Engineer: A methionine on a strand of the target lies among hydrophobic side chains at the centre of this site. The target is a Leptospira type II toxin-antitoxin system toxin of the PemK/MazF family, and the binder is a 76-residue minibinder.

Target: MIKGDIGLFELPRQGGHEQEGMRPAIIVSYQNNCNHNMLMVIPITSNLTATRYPNTIELIPSTENGLTKPSIALIFQLRSISKNRFKKHLGKLSLQDLNYINLNMKALLQI

Starting binder: SKALNVFMKMAKGYMKMLPPKDFFEFLVPLVQLVVDLMGLDNKLFNEFKKEAKKHENDKKKALKIFEKYMKKILAN

The two are predicted to dock like this:
Amino acid sequence: MIKGDIGLFELPRQGGHEQEGMRPAIIVSYQNNCNHNMLMVIPITSNLTATRYPNTIELIPSTENGLTKPSIALIFQLRSISKNRFKKHLGKLSLQDLNYINLNMKALLQI
Amino acid sequence: SKALNVFMKMAKGYMKMLPPKDFFEFLVPLVQLVVDLMGLDNKLFNEFKKEAKKHENDKKKALKIFEKYMKKILAN
Repeated sequence: MIKGDIGLFELPRQGGHEQEGMRPAIIVSYQNNCNHNMLMVIPITSNLTATRYPNTIELIPSTENGLTKPSIALIFQLRSISKNRFKKHLGKLSLQDLNYINLNMKALLQI
Repeated sequence: SKALNVFMKMAKGYMKMLPPKDFFEFLVPLVQLVVDLMGLDNKLFNEFKKEAKKHENDKKKALKIFEKYMKKILAN
């Protein structure tokens, strides 16, 4: 599990009535030489109306990224999650998409 | 700074939800992400991790150490 990987995660509920089992997410924390149980991730949705929100990036499905539908990276939902929630590797972001994700994270975090 | 306020609000939110060890384990990848996005080496991240580990059972001390290191990181 390294930065830029897309995995299938069992995402816990965020205080609402959302019934989300398995969802794709981008790993954005760096794990080299780190033995901690928590990751920073960005959830992905195939609900394209999410482009109405700021800090979203459209992801085009590819063999490399393992997505099967046009999808949206929800940078504004950047969150921490346990490594134990990682269930399956799906693929890896292109360098271009990872660069867009990084720029949007910097804007969100005001850095 | 605006950035420090963002991180402190986020950390305080997680502090209310998480027990002490889980809160410490949340702070580590967050600091690493910030260091990485700013293009810094891992010196400050490693120092933060070492100092904060000593207080993994004390969320208030871990938060103070987080704030101390975030100030140093954001000043670069």

How do they meet?

Analyst: All structures and outcomes here are computed, and none is measured. The binder's second helix crosses the target's strands near that methionine, Met40, and reaches the helix bearing target Met105. Its first helix lies against target Leu109, Gln110 and Ile111. Each trial mutates the best binder so far, called the parent.

Engineer: Binder Val28, in the second helix, rests against target His36. Does V28L weaken or strengthen the grip?

Analyst: It weakens the predicted grip. Leucine still meets His36 and gains no partner, so its extra length may fit poorly beside this loop.

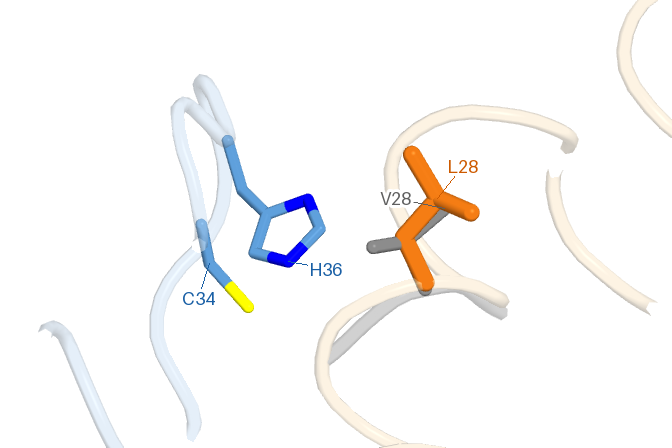
V28L near target Cys34 and His36, with the old side chain gray, the new one orange and target residues blue. Throughout, dashed lines are the polar contacts of just the one model drawn; a bond that most other predictions lack is treated as absent in the text.

Engineer: Binder Glu25, on the same helix, grazes target His36, Asn37 and Met38. Does binding get worse or better with E25Y?

Analyst: Most likely neither, by prediction. Tyrosine lies against His36, and binder Val6 picks up target Gln110, but a ring at this loop seems to offer no net advantage.

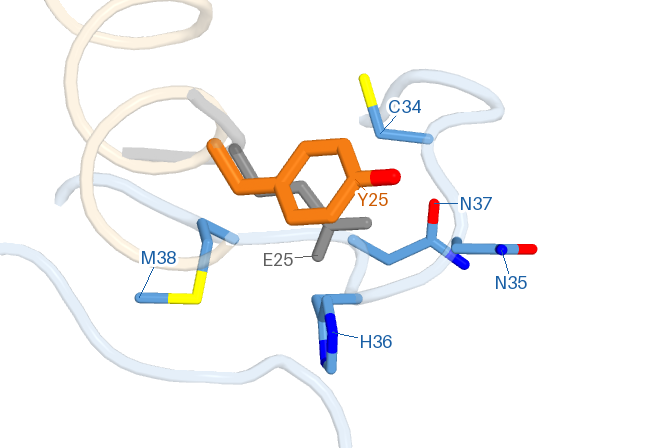
E25Y beside target His36, Asn37 and Met38.

Engineer: E25D+L37F changes that glutamate and binder Leu37, which nestles among target Asn102, Met105, Lys106 and Ile111. Which way does affinity move?

Analyst: Downward, in the prediction. Asp25 hydrogen-bonds to target Asn37 and Phe37 keeps the leucine's partners, but binder Leu33 loses target Val28 and Met40. The bulkier ring may lever the helix away, although neither mutation is tested alone.

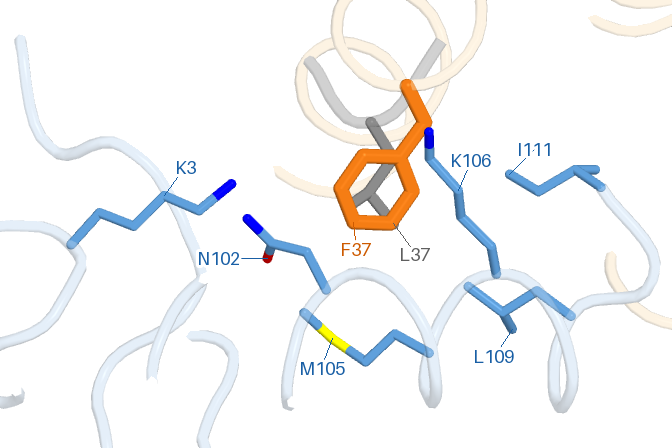
L37F among target Asn102, Met105, Lys106 and Ile111.

Engineer: Binder Ala3, early in the first helix, touches target Gln110. What does A3Q do to the grip?

Analyst: The modelled grip weakens. Glutamine still touches Gln110, which binder Val6 now reaches too. The contacts don't explain the loss, though a long side chain may be awkward here.

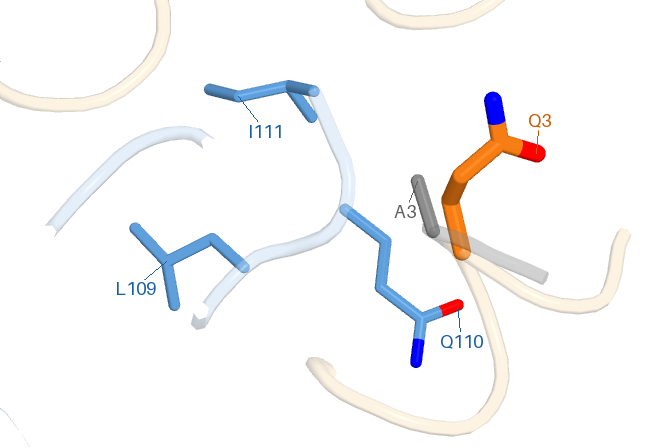
A3Q near target Leu109, Gln110 and Ile111.

Engineer: Binder Asn57 sits in a loop without lasting target contact. Is binding worse or better with N57K?

Analyst: Neither, as predicted. Lysine also stays clear of the target, so its charge probably has nothing to act on.

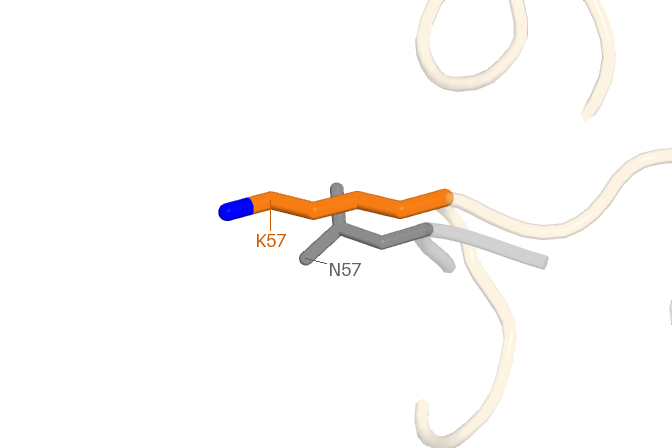
N57K, with no target residue close enough to draw.

Engineer: Binder Met17, in the first helix, also lacks a steady partner on the target. Where does affinity go with M17K?

Analyst: Predicted affinity rises, and this becomes the parent. Lys17 makes no steady contact in this trial, while binder Lys49 gains target Cys34. Lysine suits an exposed helix surface, but the contacts give no clear reason for the gain.

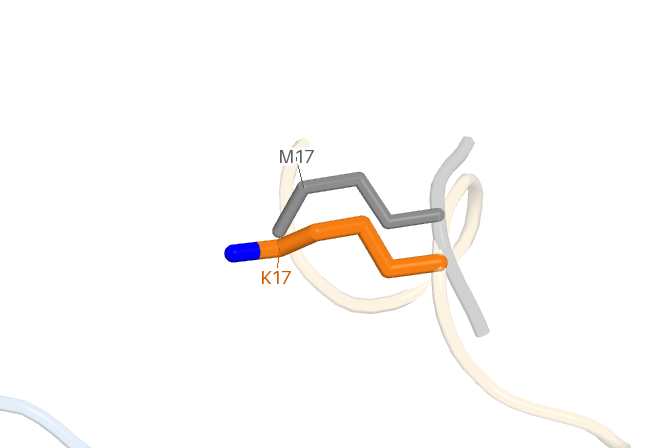
M17K, with no target residue within drawing range.

Engineer: Binder Phe7 lies against target Leu109 and Ile111, and binder Leu30 brushes target Met40. Does F7I+L30F loosen or tighten the grip?

Analyst: It tightens the computed grip, and both mutations carry forward. Ile7 keeps only Leu109, while Phe30 spans Met40 and Leu109. Binder Leu33 gains target Leu78, and binder Glu25 loses a hydrogen bond to the backbone of target Asn37. The hydrophobic side chains may fit together better, but this trial cannot apportion credit.

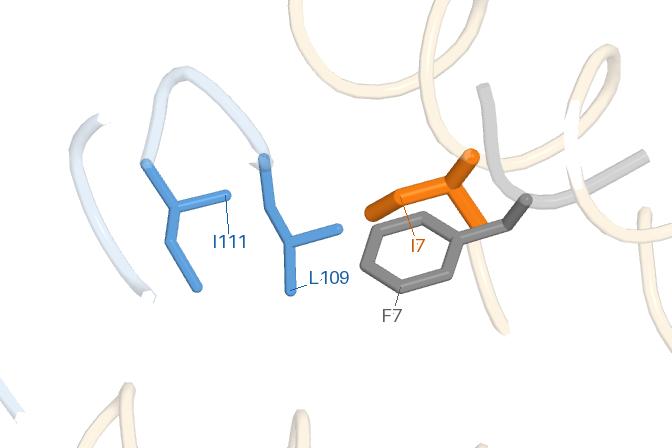
F7I beside target Leu109 and Ile111.

Engineer: Binder Pro29, within the second helix, contacts target Met38 and Met40. Does P29D make binding worse or better?

Analyst: Better, the prediction says, and it joins the parent. Asp29 stays against Met40 and hydrogen-bonds to target Ser29, His36 and the backbone of Leu39. Binder Glu25 regains its backbone partner, though binder Asp36 loses its salt bridge to target Lys3. Replacing proline frees a backbone NH and adds a polar side chain, which plausibly suits this strand edge.

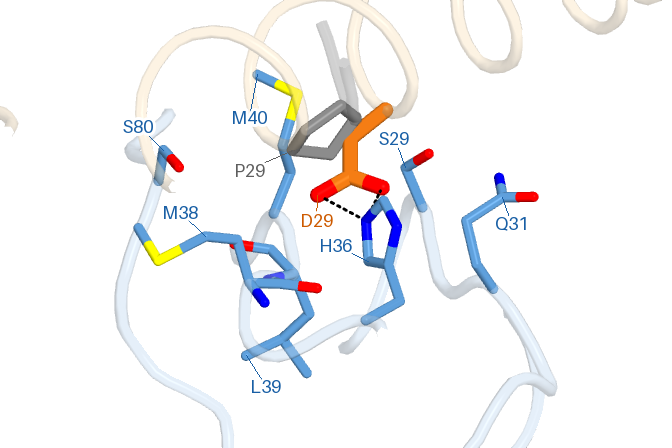
P29D among target Ser29, His36, Met38, Leu39 and Met40.

Engineer: Binder Phe26, in the second helix, leans on target Ser80. Which direction does affinity take with F26M?

Analyst: Predicted affinity stays put. Methionine keeps that contact, so an aromatic ring seems unnecessary.

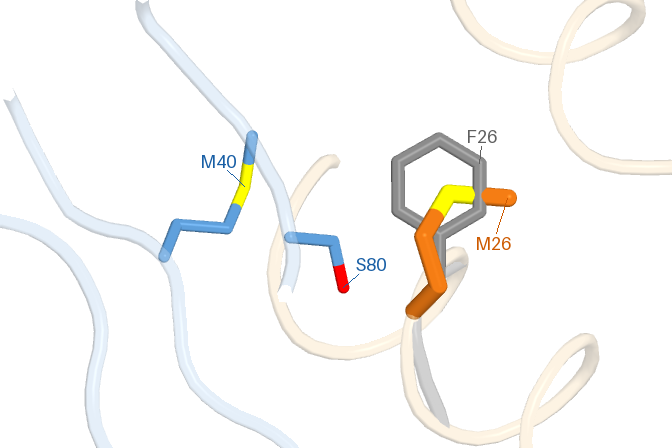
F26M near target Met40 and Ser80.

Engineer: Binder Phe45, in the third helix, only skims target Gln31. Does F45H weaken or strengthen the grip?

Analyst: The modelled grip is essentially unchanged. Histidine skims Gln31 too, probably too lightly for its polarity to matter.

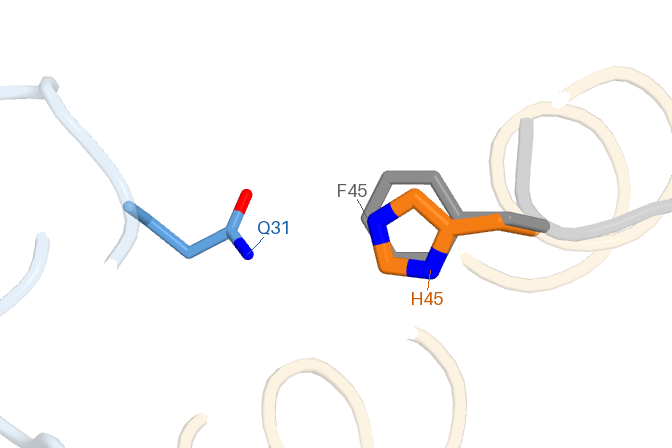
F45H near target Gln31.

Engineer: Back at binder Ala3, against target Gln110, is binding worse or better with A3T?

Analyst: Most likely neither, as computed. Threonine adds a hydrogen bond to the Gln110 backbone, while binder Ile7 loses target Leu109. The two may offset each other, and a compact side chain seems tolerated where glutamine is not.

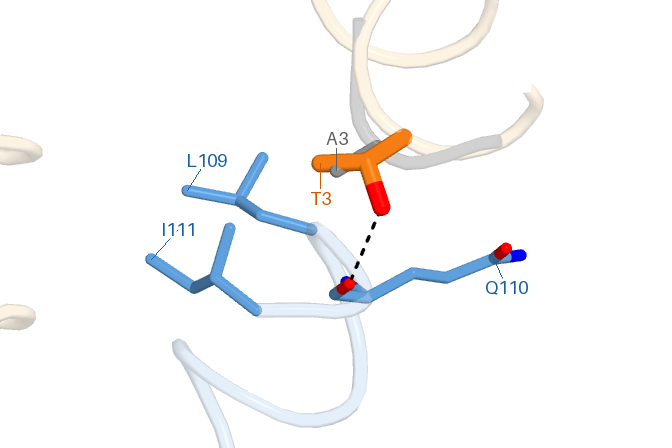
A3T beside target Leu109, Gln110 and Ile111.

Engineer: Binder Val6, a turn further along, touches target Leu109 and Gln110. How does affinity move with V6L?

Analyst: It holds level in the prediction. Leucine keeps both partners, but binder Ile7 again loses Leu109, so the added bulk may merely redistribute the packing.

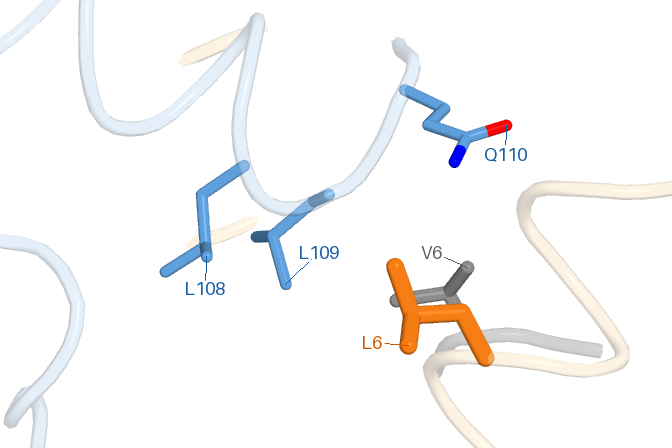
V6L near target Leu108, Leu109 and Gln110.

Engineer: Binder Lys2, at the tip of that helix, rests on target Gln110. Does K2S loosen or tighten the grip?

Analyst: Neither; the expected grip is about the same. Serine swaps the packing for a hydrogen bond to Gln110, probably an even trade where water competes for both partners.

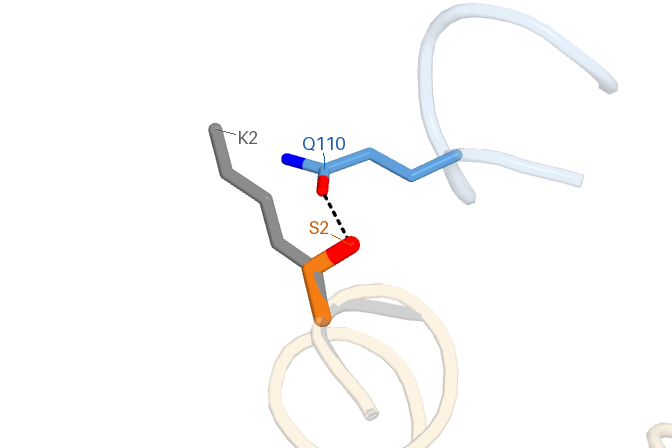
K2S beside target Gln110.

Engineer: Binder Asp29 bonds to target Ser29, His36 and Leu39. Is binding worse or better with D29N?

Analyst: Predicted binding is much the same. Asparagine keeps touching target Met40 but hydrogen-bonds instead to target Asn32, Asn35 and the Met38 backbone, while binder Val28 loses target Gln31 and His36. Small size and polarity appear to matter more here than negative charge.

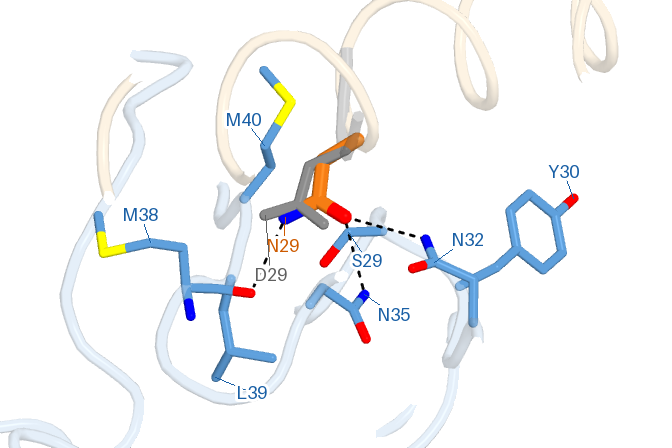
D29N among target Ser29, Asn32, Asn35, Met38 and Met40.

Engineer: Binder Asp22, early in the second helix, touches target Met38, and binder Phe45 skims target Gln31. Where does D22L+F45V take the affinity?

Analyst: Nowhere, by prediction. Leu22 keeps Met38, and Val45 falls out of contact. Binder Asp36 recovers its salt bridge to target Lys3, and binder Lys49 hydrogen-bonds to Gln31. These peripheral changes may be minor or may cancel.

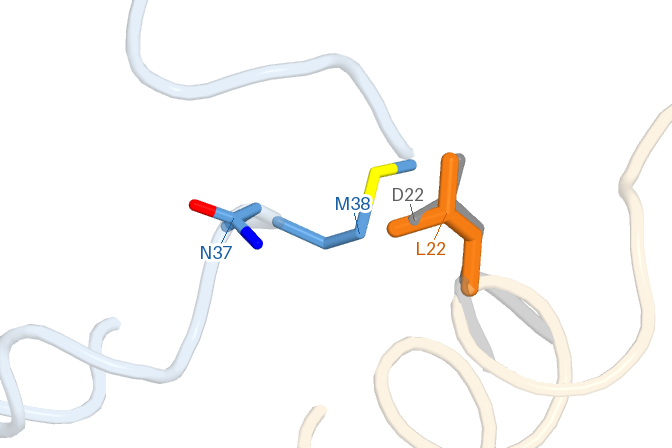
D22L near target Asn37 and Met38.

Engineer: Binder Phe30 spans target Met40 and Leu109. Does F30A weaken or strengthen the grip?

Analyst: The computed grip is essentially unchanged. Alanine hardly reaches Met40, while the salt bridge from binder Asp36 to target Lys3 returns. Either that compensates, or the ring contributes less than its contacts suggest.

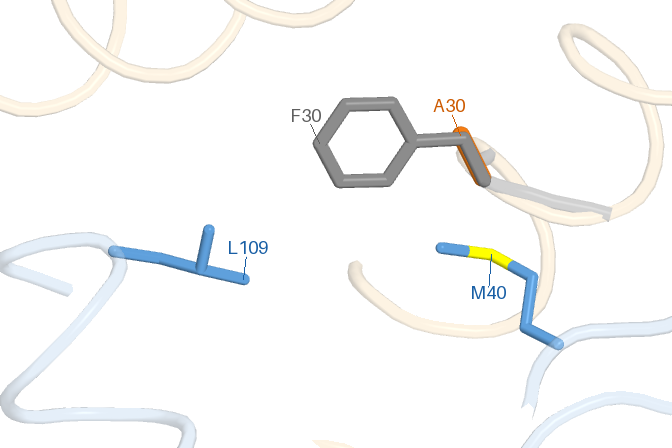
F30A near target Met40 and Leu109.

Engineer: F30L restores the original leucine where the ring meets those same target residues. Is binding worse or better?

Analyst: Most likely neither, in the prediction. Leucine contacts Met40 but not Leu109. This parent evidently doesn't need Phe30, which cautions against crediting the ring for the earlier gain from F7I+L30F.

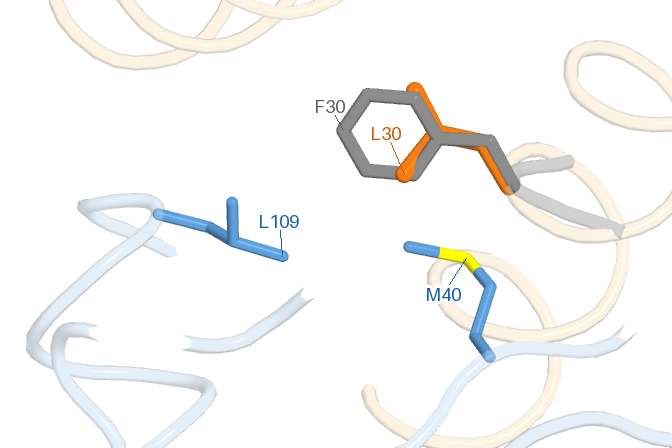
F30L beside target Met40 and Leu109.

Engineer: Binder Leu33, in the second helix, sits among target Val28, Met40, Leu78 and Met105. Which way does affinity move with L33R?

Analyst: Predicted affinity falls steeply. The variant cannot be placed reliably on the target, so there are no new contacts to describe. Arginine would probably bury a long, charged side chain in a hydrophobic pocket, losing its water without finding a countercharge.

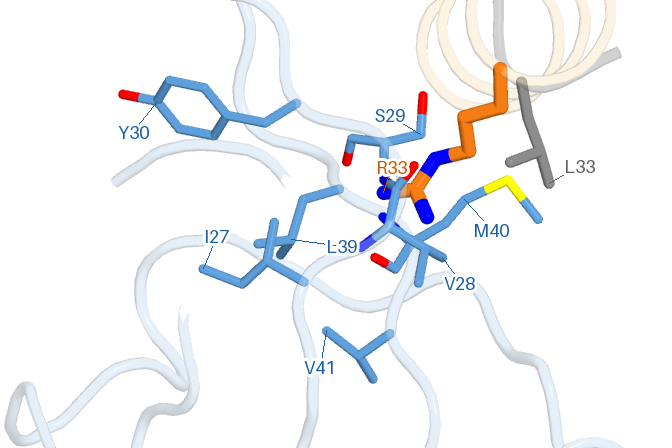
L33R laid onto the parent's pose, near target Val28, Ser29, Leu39 and Met40.

Engineer: Binder Asp29 has its hydrogen bonds to target Ser29, His36 and Leu39. Does D29Y loosen or tighten the grip?

Analyst: It loosens the modelled grip. Tyrosine lies against target Ser29, His36, Met38 and Met40 and still bonds to His36, but the Ser29 and Leu39 bonds disappear. Binder Gln32 and Asp36 gain target Tyr30, while binder Val28 loses target Gln31 and His36. Asparagine also sheds those bonds and the Val28 contacts without penalty, so the likelier cause is a bulky ring that cannot supply equivalent polar links.

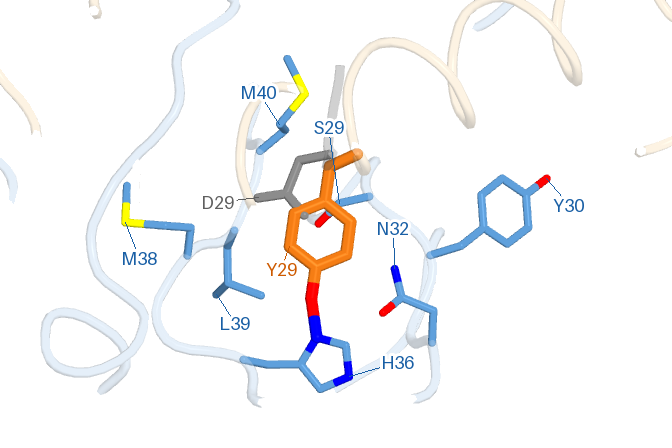
D29Y among target Ser29, Tyr30, His36, Met38, Leu39 and Met40.

Engineer: Which design is best overall?

Analyst: The one carrying F7I+M17K+P29D+L30F. It is predicted to bind far better than the start, with a confidently modelled interface in which binder Lys17 also touches target Gln14.

Final binder: SKALNVIMKMAKGYMKKLPPKDFFEFLVDFVQLVVDLMGLDNKLFNEFKKEAKKHENDKKKALKIFEKYMKKILAN

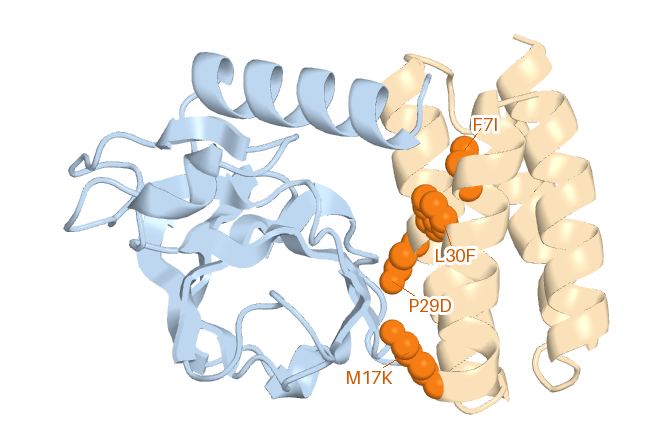
The final complex, with the target pale blue, the binder pale orange and side chains that differ from the start as orange spheres.

Engineer: What does this target want from a binder?

Analyst: The predictions favor a hydrophobic anchor with polar bonds beside it. Binder Leu33 fills the pocket of target Val28, Met40, Leu78 and Met105, and binder Leu37 continues that packing toward target Ile111. Binder position 29 does best with a small polar side chain, aspartate or asparagine, bonding to the adjacent strands and loop.

On the first helix, the predictions favor keeping Ile7 against target Leu109, although it is only tested as part of a pair, and Lys17, whose benefit is unexplained. Binder Tyr14 bonds to the backbone of target Ser80, but no trial tests it. Binder positions 2, 6, 26, 30 and 45 tolerate the replacements tried, and an added hydrogen bond near target Gln110 brings no predicted gain.

The models argue most strongly against arginine at binder position 33. They also disfavor proline or tyrosine at 29, leucine in place of valine at 28, glutamine rather than compact alanine or threonine at 3, and the pairing of aspartate at 25 with phenylalanine at 37.